Editing an antibody Fv against the RNA chaperone Hfq

An arginine on one strand of Hfq, the bacterial RNA chaperone, marked the spot where the third loops of both antibody chains met in the starting model. Around it lay a glutamine, a glutamate and a hydrophobic patch of phenylalanine, methionine and leucine. All structures and outcomes described here were computed, so they are plausible predictions that no experiment has checked.

Target sequence: MSNERSLKVQDGYLNFLRRERIPVAVHFLTGMQLRGIVRGFDTYTFVLELEGTNKQVLIFKHSVLYIDPMRPVGDVVGKLMEETQQQEQARQAQQKQQQKQKRPQPKAEPARAE

Starting Fv: VH: QVQLQESGPGLVKPSETLSLTCTVSGFSASNANVHWVRQAPGKGLEWLGVIYFLGITTYNTPFTSRLTISVDTSKNQFSLKLSSVTAADTAVYYCARDRNLLFDHWGQGTLVTVSS VL: EIVLTQSPDFQSVTPKEKVTITCRASQSVYKYLHWYQQKPDQSPKLLIKHASTLESGIPSRFSGSGSGTDFTLTINSLEAEDAATYYCQQMYRQPYTFGQGTKLEIK

This is the structural model for those sequences.
């Protein structure tokens, strides 16, 4: 079972690891592990560039138990929530500007005073 | 019970190839990352390289042109070959299992002397 | 390459004393530092994993602390059997490296 919020957290976390080039240890359901840098991902897979090589390995997410960042990463979920809120606020501001161009509308203050 | 045991000739002539085997038991060679480490007499430990469970290898920089690490999963054996040896390659050679980013089991080591 | 520098290189110690060995990394290895004991003609034996976690079967007189670049191995009450050479090792980034070793001898 999947929902948009769950998928967004996975993608956001993986993108943070990729963007910041955080070294990770990938722990497989079998108890084995690999380490490297996340180079990209999609819904079902991610690519790990193995430490000490230029080899990129495609890993199917369903084989993974967890991914352990190898250095402190802080409040990744909190950062993702802030980014999502800022994007939604920017989208709402853009929609409000487009509605203003179609028909005249009031003012600069937060919408509820209106 | 996890065990690793190195074996090979104790004496190798200069310019020849040093060839060692690490036989493992208590785990499958196909499900392990195994490292090789050496120690010159009276000296410290030097990491040589690793073979991952996928069969991919990485080597410490001074050894990239001379070192080959391999695995034969049907024999539960890892192998090390170091070409063009000199007296500086005289050392005790260890294989070690990597679990959770540390060497949790080491072989007993085997001394290889490079001498005419 | 991450260089690990141990201190001291050598120490002659009296049984029951507290011994402190340091390991300094040239750049952060976070907690990916391990300590090994090596007695003559033996392979290294894991003592402390991930900076501070005692390996199973190791006496509680051994402890480790630190993170980042500065690490310490402590033997609270030295016993004669602890005469050995001690190595720190980082496994944060290849090439993996060891400290030069600290030899402890019993006085």
């Amino acid at each position: 079972m999947s929902n948009e919020r769950s998928l967004k957290v996975q993608d956001g976390y993986l993108n943070f690891l990729r963007r910041e080039r955080i070294p990770v240890a990938v722990h497989f359901l079998t108890g084995m592990q690999l380490r490297g840098i996340v180079r990209g991902f999609d819904t079902y897979t991610f690519v790990l560039e193995l430490e000490g090589t230029n080899k990129q390995v495609l890993i199917f997410k369903h084989s993974v138990l967890y991914i352990d960042p190898m250095r402190p990463v802080g409040d990744v979920v909190g950062k993702l929530m802030e980014e999502t809120q800022q994007q939604e606020q920017a989208r709402q501001a853009q929609q409000k500007q487009q509605q203003k161009q179609k028909r005249p509308q009031p003012k600069a203050e937060p919408a509820r005073a209106e | 019970q996890v065990q690793l045991q190195e074996s090979g000739p104790g004496l190798v002539k200069p310019s020849e190839t040093l060839s060692l085997t690490c036989t493992v038991s208590g785990f499958s060679a196909s499900n392990a990352n195994v490292h090789w480490v050496r120690q010159a007499p009276g000296k410290g430990l030097e990491w040589l390289g690793v073979i991952y469970f996928l069969g991919i290898t990485t080597y410490n920089t001074p050894f990239t042109s001379r070192l080959t690490i391999s695995v034969d999963t049907s024999k539960n054996q890892f192998s090390l070959k170091l070409s063009s040896v000199t007296a500086a390659d005289t050392a005790v050679y260890y294989c070690a299992r990597d679990r959770n980013l540390l060497f949790d089991h080491w072989g007993q080591g085997t001394l290889v002397t490079v001498s005419s | 390459e991450i260089v690990l520098t141990q201190s001291p290189d050598f120490q002659s110690v009296t049984p029951k004393e507290k011994v402190t060995i340091t390991c300094r990394a040239s750049q952060s290895v976070y907690k990916y530092l391990h300590w090994y004991q090596q007695k003559p003609d033996q392979s290294p034996k894991l003592l402390i994993k991930h900076a501070s976690t005692l390996e199973s079967g190791i006496p509680s007189r051994f402890s480790g602390s630190g993170s980042g670049t500065d690490f310490t191995l402590t033997i609270n009450s030295l016993e004669a059997e602890d005469a050995a050479t001690y190595y720190c090792q980082q496994m944060y980034r290849q090439p993996y490296t060891f400290g030069q070793g600290t030899k402890l001898e019993i006085k």

Binder residues carry H: or L: for the heavy or light chain, numbered sequentially along each, and unprefixed residues belong to Hfq. At the start, CDR-H2 covered the patch at Phe28, Met32 and Leu34, CDR-H3 faced Gln33 and Arg35, CDR-L3 engaged Arg35 and Glu51, and CDR-L1 lay along Met70, Arg71 and Pro72. Each mutant was made from and compared with the best design so far, called the reference.

The first mutant, H:Asn31 to Met with H:Thr58 to Tyr and L:Gln94 to Lys, was disfavored by the calculation and dropped. H:Asn31 had touched Met32, H:Thr58 had rested on Gly52 and Thr53, and L:Gln94 had engaged Glu51. The mutant could not be placed reliably on Hfq, so there were no new contacts to explain the result.

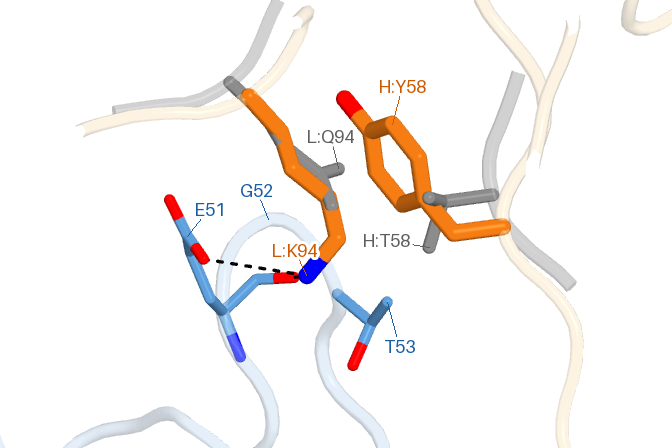
H:Thr58 to Tyr and L:Gln94 to Lys near Glu51, Gly52 and Thr53, with old side chains gray, new ones orange and target residues blue. These views use one predicted model apiece and draw its polar contacts as dashes; a bond that most other predictions lack is treated as absent in the text.

L:Tyr30 to Trp was predicted to be neutral, and the reference stayed. Either ring lay against Arg71 and Pro72, suggesting that the larger indole found little extra surface to cover.

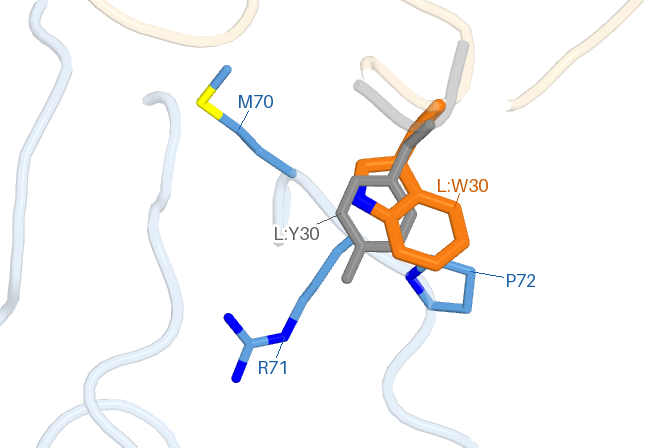
L:Tyr30 to Trp beside Met70, Arg71 and Pro72.

L:Tyr92 to Phe left computed binding about level and was not kept. This CDR-L3 ring still met Met70 and now reached Pro23, while its backbone hydrogen bond to Arg35 disappeared. The hydroxyl seemed dispensable.

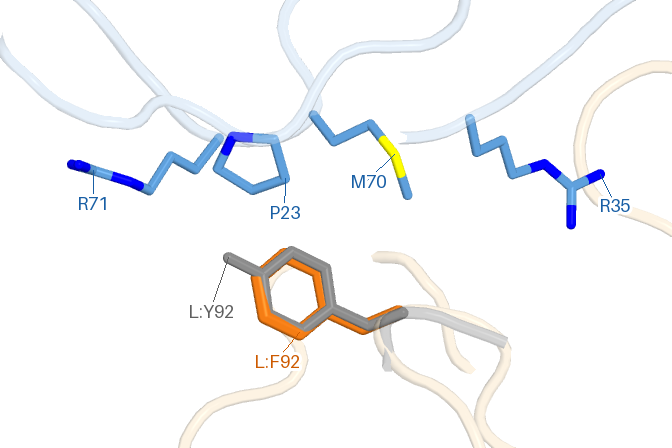
L:Tyr92 to Phe with Pro23, Arg35 and Met70.

Combining H:Thr58 to Val, L:Tyr92 to Leu and L:Arg93 to Lys made no appreciable difference to the prediction, so the reference stood. Valine kept Gly52 but let go of Thr53, leucine preserved the Met70 contact and the backbone bond to Arg35, and lysine, like the arginine before it, only grazed Arg35 and Glu51. Elsewhere H:Leu101 reached Ala25.

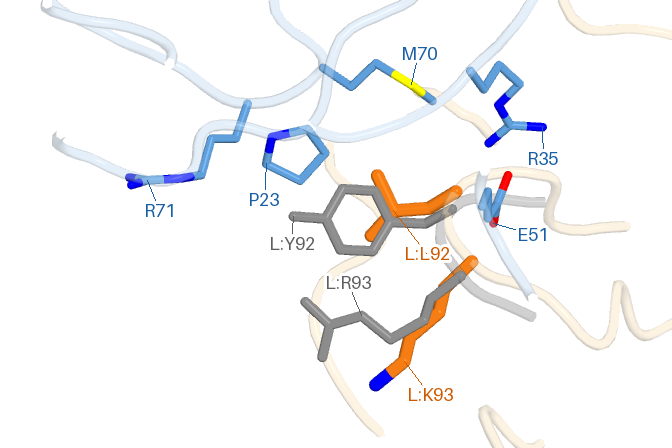
L:Tyr92 to Leu and L:Arg93 to Lys near Arg35, Glu51 and Met70.

With H:Asn100 to Asp and H:Leu101 to Phe in CDR-H3, the modelled interface improved, and this mutant became the reference. Asparagine had only skimmed His27 and Gln33, whereas aspartate hydrogen-bonded to Gln33. Phenylalanine retained leucine's contacts with Gln33 and Arg35 and added Leu34. A carboxylate is a good acceptor for a glutamine amide, and a broad ring can cover more of a strand, so either edit or both could have contributed.

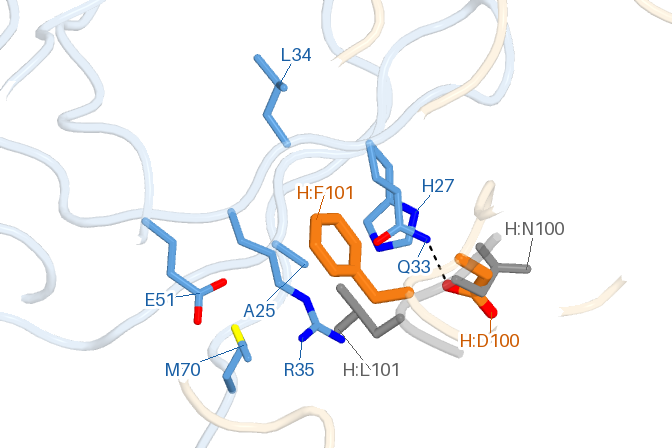
H:Asn100 to Asp and H:Leu101 to Phe facing His27, Gln33, Leu34 and Arg35.

The next mutant carried H:Thr58 to Val, L:Tyr32 to Trp and L:Tyr92 to Phe. Computed binding went up, and all three were carried forward. Tryptophan kept the contact with Met70 and added a hydrogen bond to its backbone, as an indole NH can. L:Phe92 stayed against Met70, H:Val58 touched only Gly52, and H:Asp100 gained a backbone bond to Gln33. Because the valine and phenylalanine had appeared in neutral mutants, tryptophan was the likeliest contributor, though it was never tested alone.

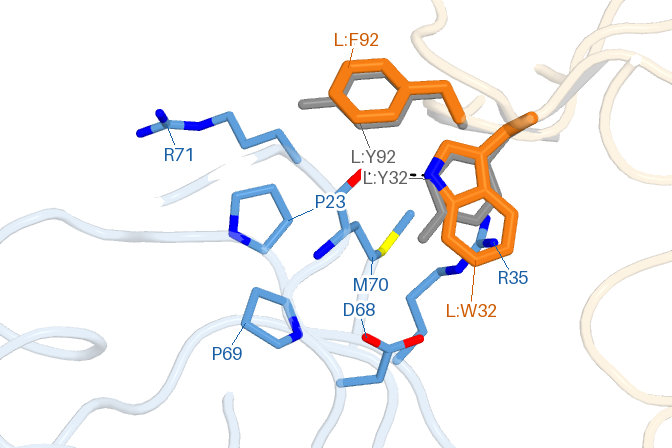
L:Tyr32 to Trp and L:Tyr92 to Phe around Pro69, Met70 and Arg71.

L:Phe92 to Met with L:Gln94 to Tyr was predicted to be deleterious and was discarded. Methionine still touched Met70, and tyrosine kept both the backbone bond and the packing with Glu51. Nearby, however, L:Tyr96 lost its hydrogen bond and packing with that glutamate, perhaps because the new ring crowded it.

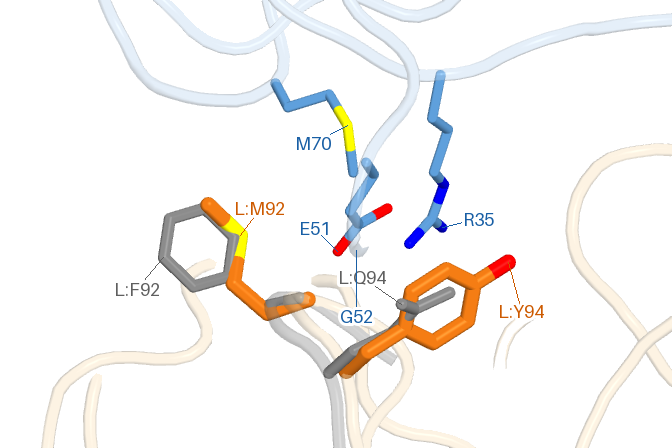
L:Phe92 to Met and L:Gln94 to Tyr with Arg35, Glu51 and Met70.

H:Phe53 to Tyr, H:Phe101 to Arg and L:Lys31 to Arg were together strongly disfavored, and the reference held. No dependable binding geometry emerged. H:Phe53 had sat on the hydrophobic patch, H:Phe101 by now spanned Ala25, Gln33, Leu34 and Arg35, and L:Lys31 had only brushed Asp68. A hydroxyl in the patch or a positive charge beside Arg35 could be costly, but these remained guesses.

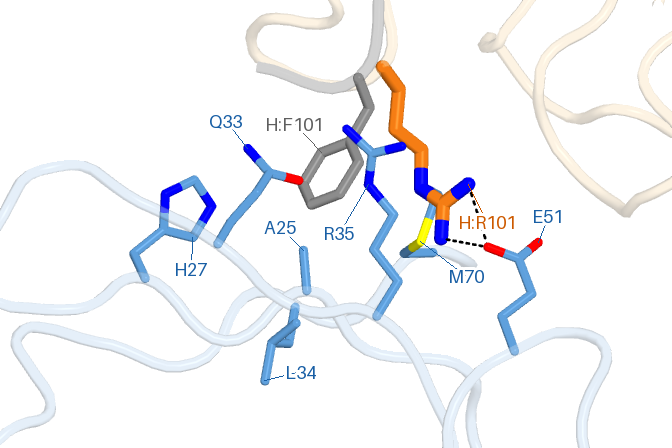
H:Phe101 to Arg near Ala25, Gln33, Leu34 and Arg35.

For L:Met91 to Gln with L:Gln94 to Phe, computed binding went down, and neither was kept. Their respective backbone bonds to Arg35 and Glu51 survived, and L:Phe92 gained one to Arg35. Yet L:Tyr96 again lost its packing against Glu51, reinforcing the suspicion that a ring in place of L:Gln94 disturbed it.

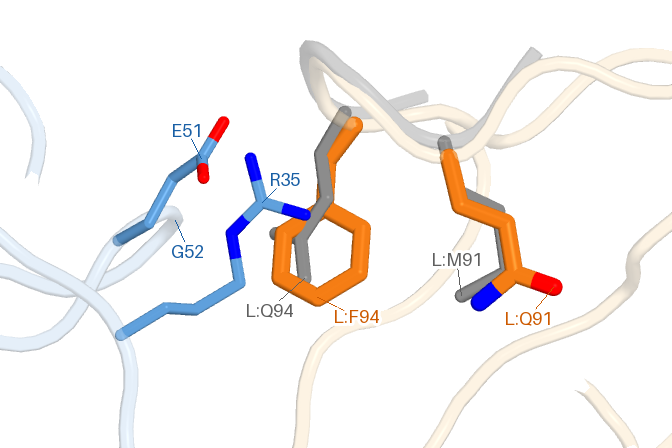
L:Met91 to Gln and L:Gln94 to Phe beside Arg35, Glu51 and Gly52.

H:Val58 to Tyr, on its own, was expected to hurt badly and was rejected. Tyrosine touched Thr53 as well as Gly52, just as the original threonine had, so the contacts did not explain the loss. Since threonine and valine were both tolerated, bulk against this target loop was the probable difficulty. The same edit may have burdened the first mutant.

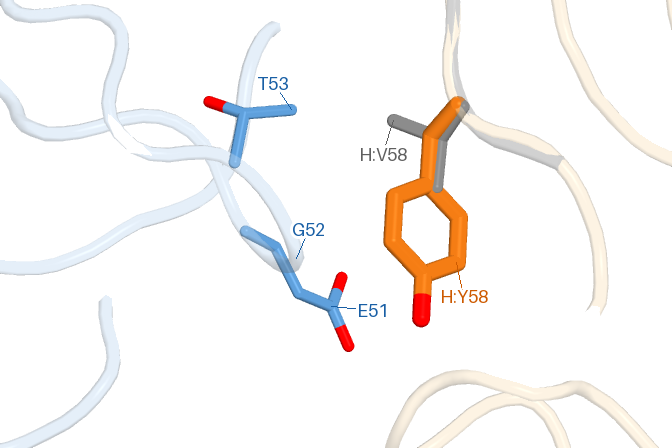
H:Val58 to Tyr next to Glu51, Gly52 and Thr53.

After H:Tyr52 to Phe, H:Ile56 to Leu and H:Arg99 to Phe, the modelled interface deteriorated sharply, leaving the reference unchanged. Without its hydroxyl, H:Phe52 still touched Leu34 but lacked the bond that tyrosine had by then formed to the Glu51 backbone. Leucine kept isoleucine's contacts with Leu50 and Lys55, and H:Phe99 traded a glancing approach to Gln33 for one to Gly31. Elsewhere H:Asp100 lost its backbone bond to Gln33, H:Phe101 left Ala25, and L:Tyr96 lost its bond to Arg35. This suggested a wider shift that could not be pinned on one edit.

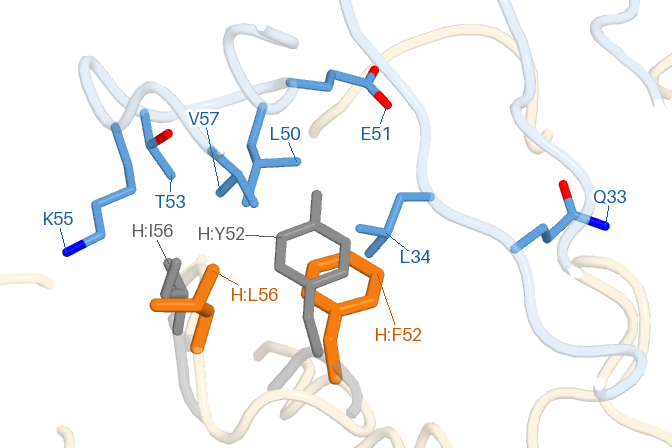
H:Tyr52 to Phe and H:Ile56 to Leu with Leu34, Leu50, Glu51 and Lys55.

H:Leu102 to Ala was predicted to be beneficial and gave the new reference. Neither side chain made a lasting contact with Hfq, and the only interface change was the loss of the L:Tyr96 bond to Arg35, so the contacts offered no explanation. A smaller residue may have let CDR-H3 settle more comfortably.

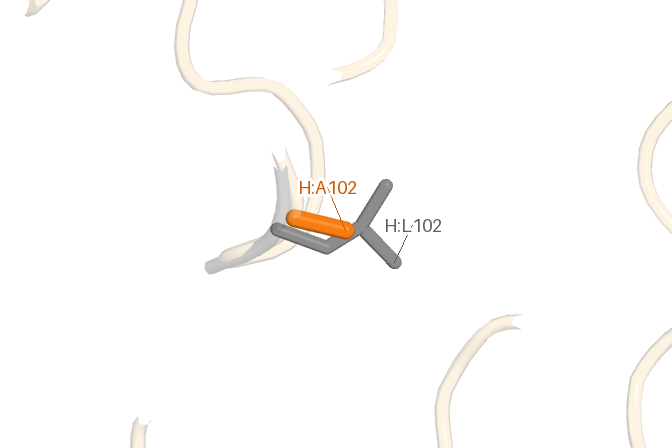
H:Leu102 to Ala, with no target residue near enough to draw.

H:Asn31 to Leu came with two reversions, H:Asp100 to Asn and H:Phe101 to Leu. Computed binding fell steeply, and the mutant was set aside. H:Leu31 still met Met32, but asparagine gave up the hydrogen bonding to Gln33, and H:Leu101 lost Ala25 and Leu34 while reaching Met70. H:Tyr52 also lost its bond to Glu51, although L:Tyr96 regained its own to Arg35. The result fitted the earlier gain from the CDR-H3 pair, with the third edit as a possible confounder.

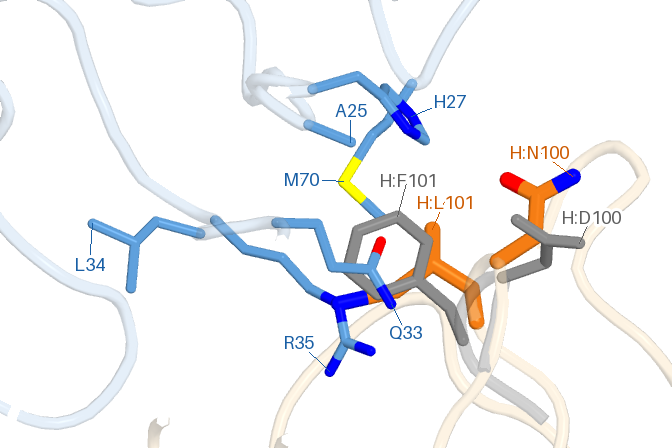
H:Asp100 to Asn and H:Phe101 to Leu near Ala25, Gln33, Leu34 and Met70.

H:Asn33 to Ala with L:Gln94 to Tyr was heavily disfavored by the calculation and not adopted. Alanine could not replace the CDR-H1 amide's hydrogen bond to the Gln33 backbone. Tyrosine still touched Glu51 but lost the backbone bond to it. H:Tyr52 lost its Glu51 bond too, H:Val58 left Gly52, and L:Tyr96 no longer lay against Glu51. Both edits plausibly contributed.

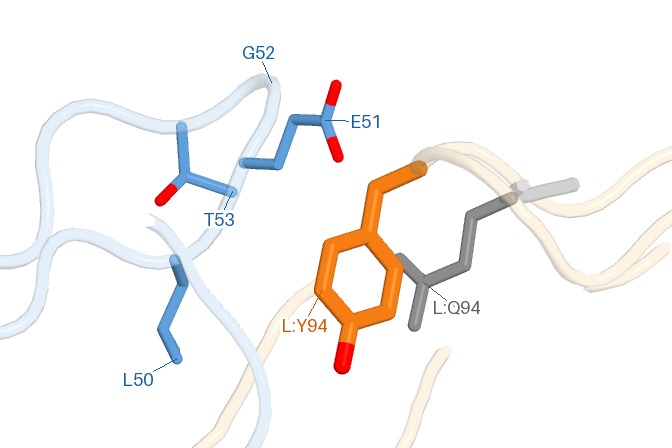
L:Gln94 to Tyr beside Leu50, Glu51, Gly52 and Thr53.

The combination of H:Asn31 to His, H:Ile56 to Pro and H:Asp100 to Thr was expected to hurt, and the reference remained. Histidine kept Met32 and proline kept Leu50 and Lys55, but threonine scarcely reached Gln33. New contacts from H:Leu54 to Leu34, and from H:Arg99 to Gly31 and the Thr30 backbone, evidently did not compensate. Lost hydrogen bonding to Gln33 was a likely cost, although proline could also have strained CDR-H2.

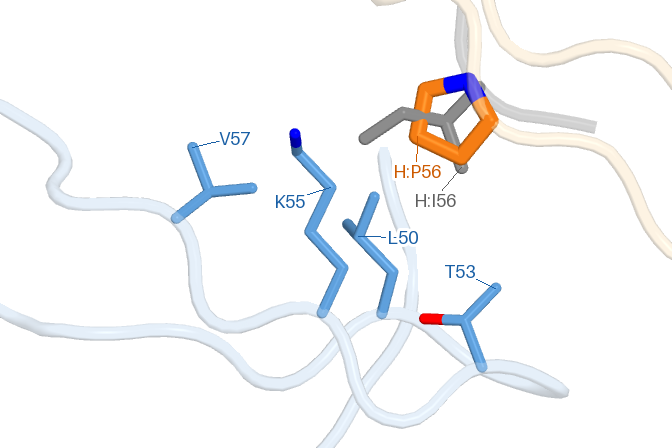
H:Ile56 to Pro among Leu50, Thr53, Lys55 and Val57.

H:Phe53 to Leu lowered computed binding and was not retained. The ring had lain across Phe28, Met32 and Leu34, whereas leucine held no stable contact, and the neighboring H:Tyr52 lost its bond to the Glu51 backbone. Hydrophobicity alone seemed insufficient here without the ring's reach and flat face.

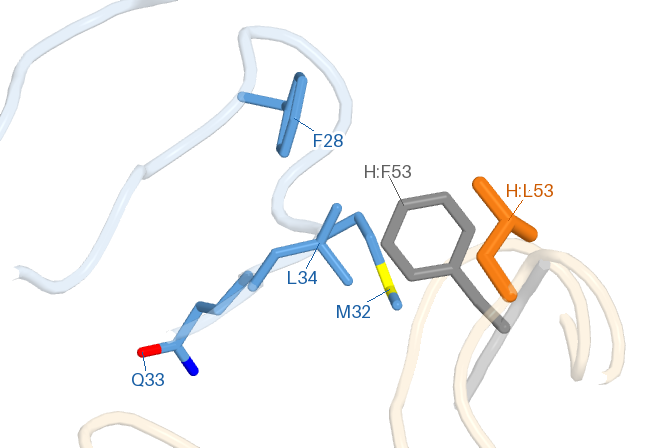
H:Phe53 to Leu facing Phe28, Met32 and Leu34.

The best design overall was the reference established by H:Leu102 to Ala, which also carried H:Thr58 to Val, H:Asn100 to Asp, H:Leu101 to Phe, L:Tyr32 to Trp and L:Tyr92 to Phe. It was predicted to be far better than the start, and its interface was modelled with confidence.

Final Fv: VH: QVQLQESGPGLVKPSETLSLTCTVSGFSASNANVHWVRQAPGKGLEWLGVIYFLGITVYNTPFTSRLTISVDTSKNQFSLKLSSVTAADTAVYYCARDRDFAFDHWGQGTLVTVSS VL: EIVLTQSPDFQSVTPKEKVTITCRASQSVYKWLHWYQQKPDQSPKLLIKHASTLESGIPSRFSGSGSGTDFTLTINSLEAEDAATYYCQQMFRQPYTFGQGTKLEIK

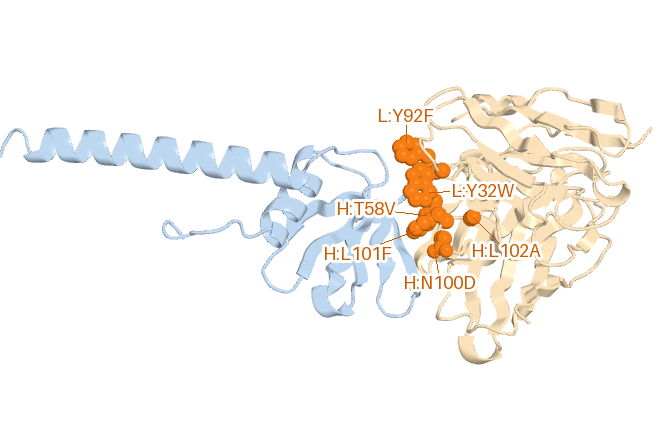
The final complex, with Hfq pale blue, the Fv pale orange and side chains that differ from the start as orange spheres.

Taken together, the predictions favored a binder that gripped the strand around Gln33 with both hydrogen bonds and aromatic rings: H:Asn33 and H:Asp100 bonding to the glutamine, H:Phe101 spreading over Leu34 and Arg35, and H:Phe53 covering the hydrophobic patch. At Met70 they favored a design with L:Trp32, which offered both a ring and a donor, while L:Phe92 could apparently also be tyrosine or leucine. Around Glu51 they preferred H:Tyr52, L:Gln94 and L:Tyr96, with a compact side chain like H:Val58 against Gly52, and away from the target they preferred the small H:Ala102.

Single edits argued against tyrosine in place of H:Val58 and leucine in place of H:Phe53. Combined edits argued, less directly, against a ring in place of L:Gln94, a positive charge in place of H:Phe101, and removing the hydrogen-bonding groups of H:Asn33, H:Tyr52 or H:Asp100.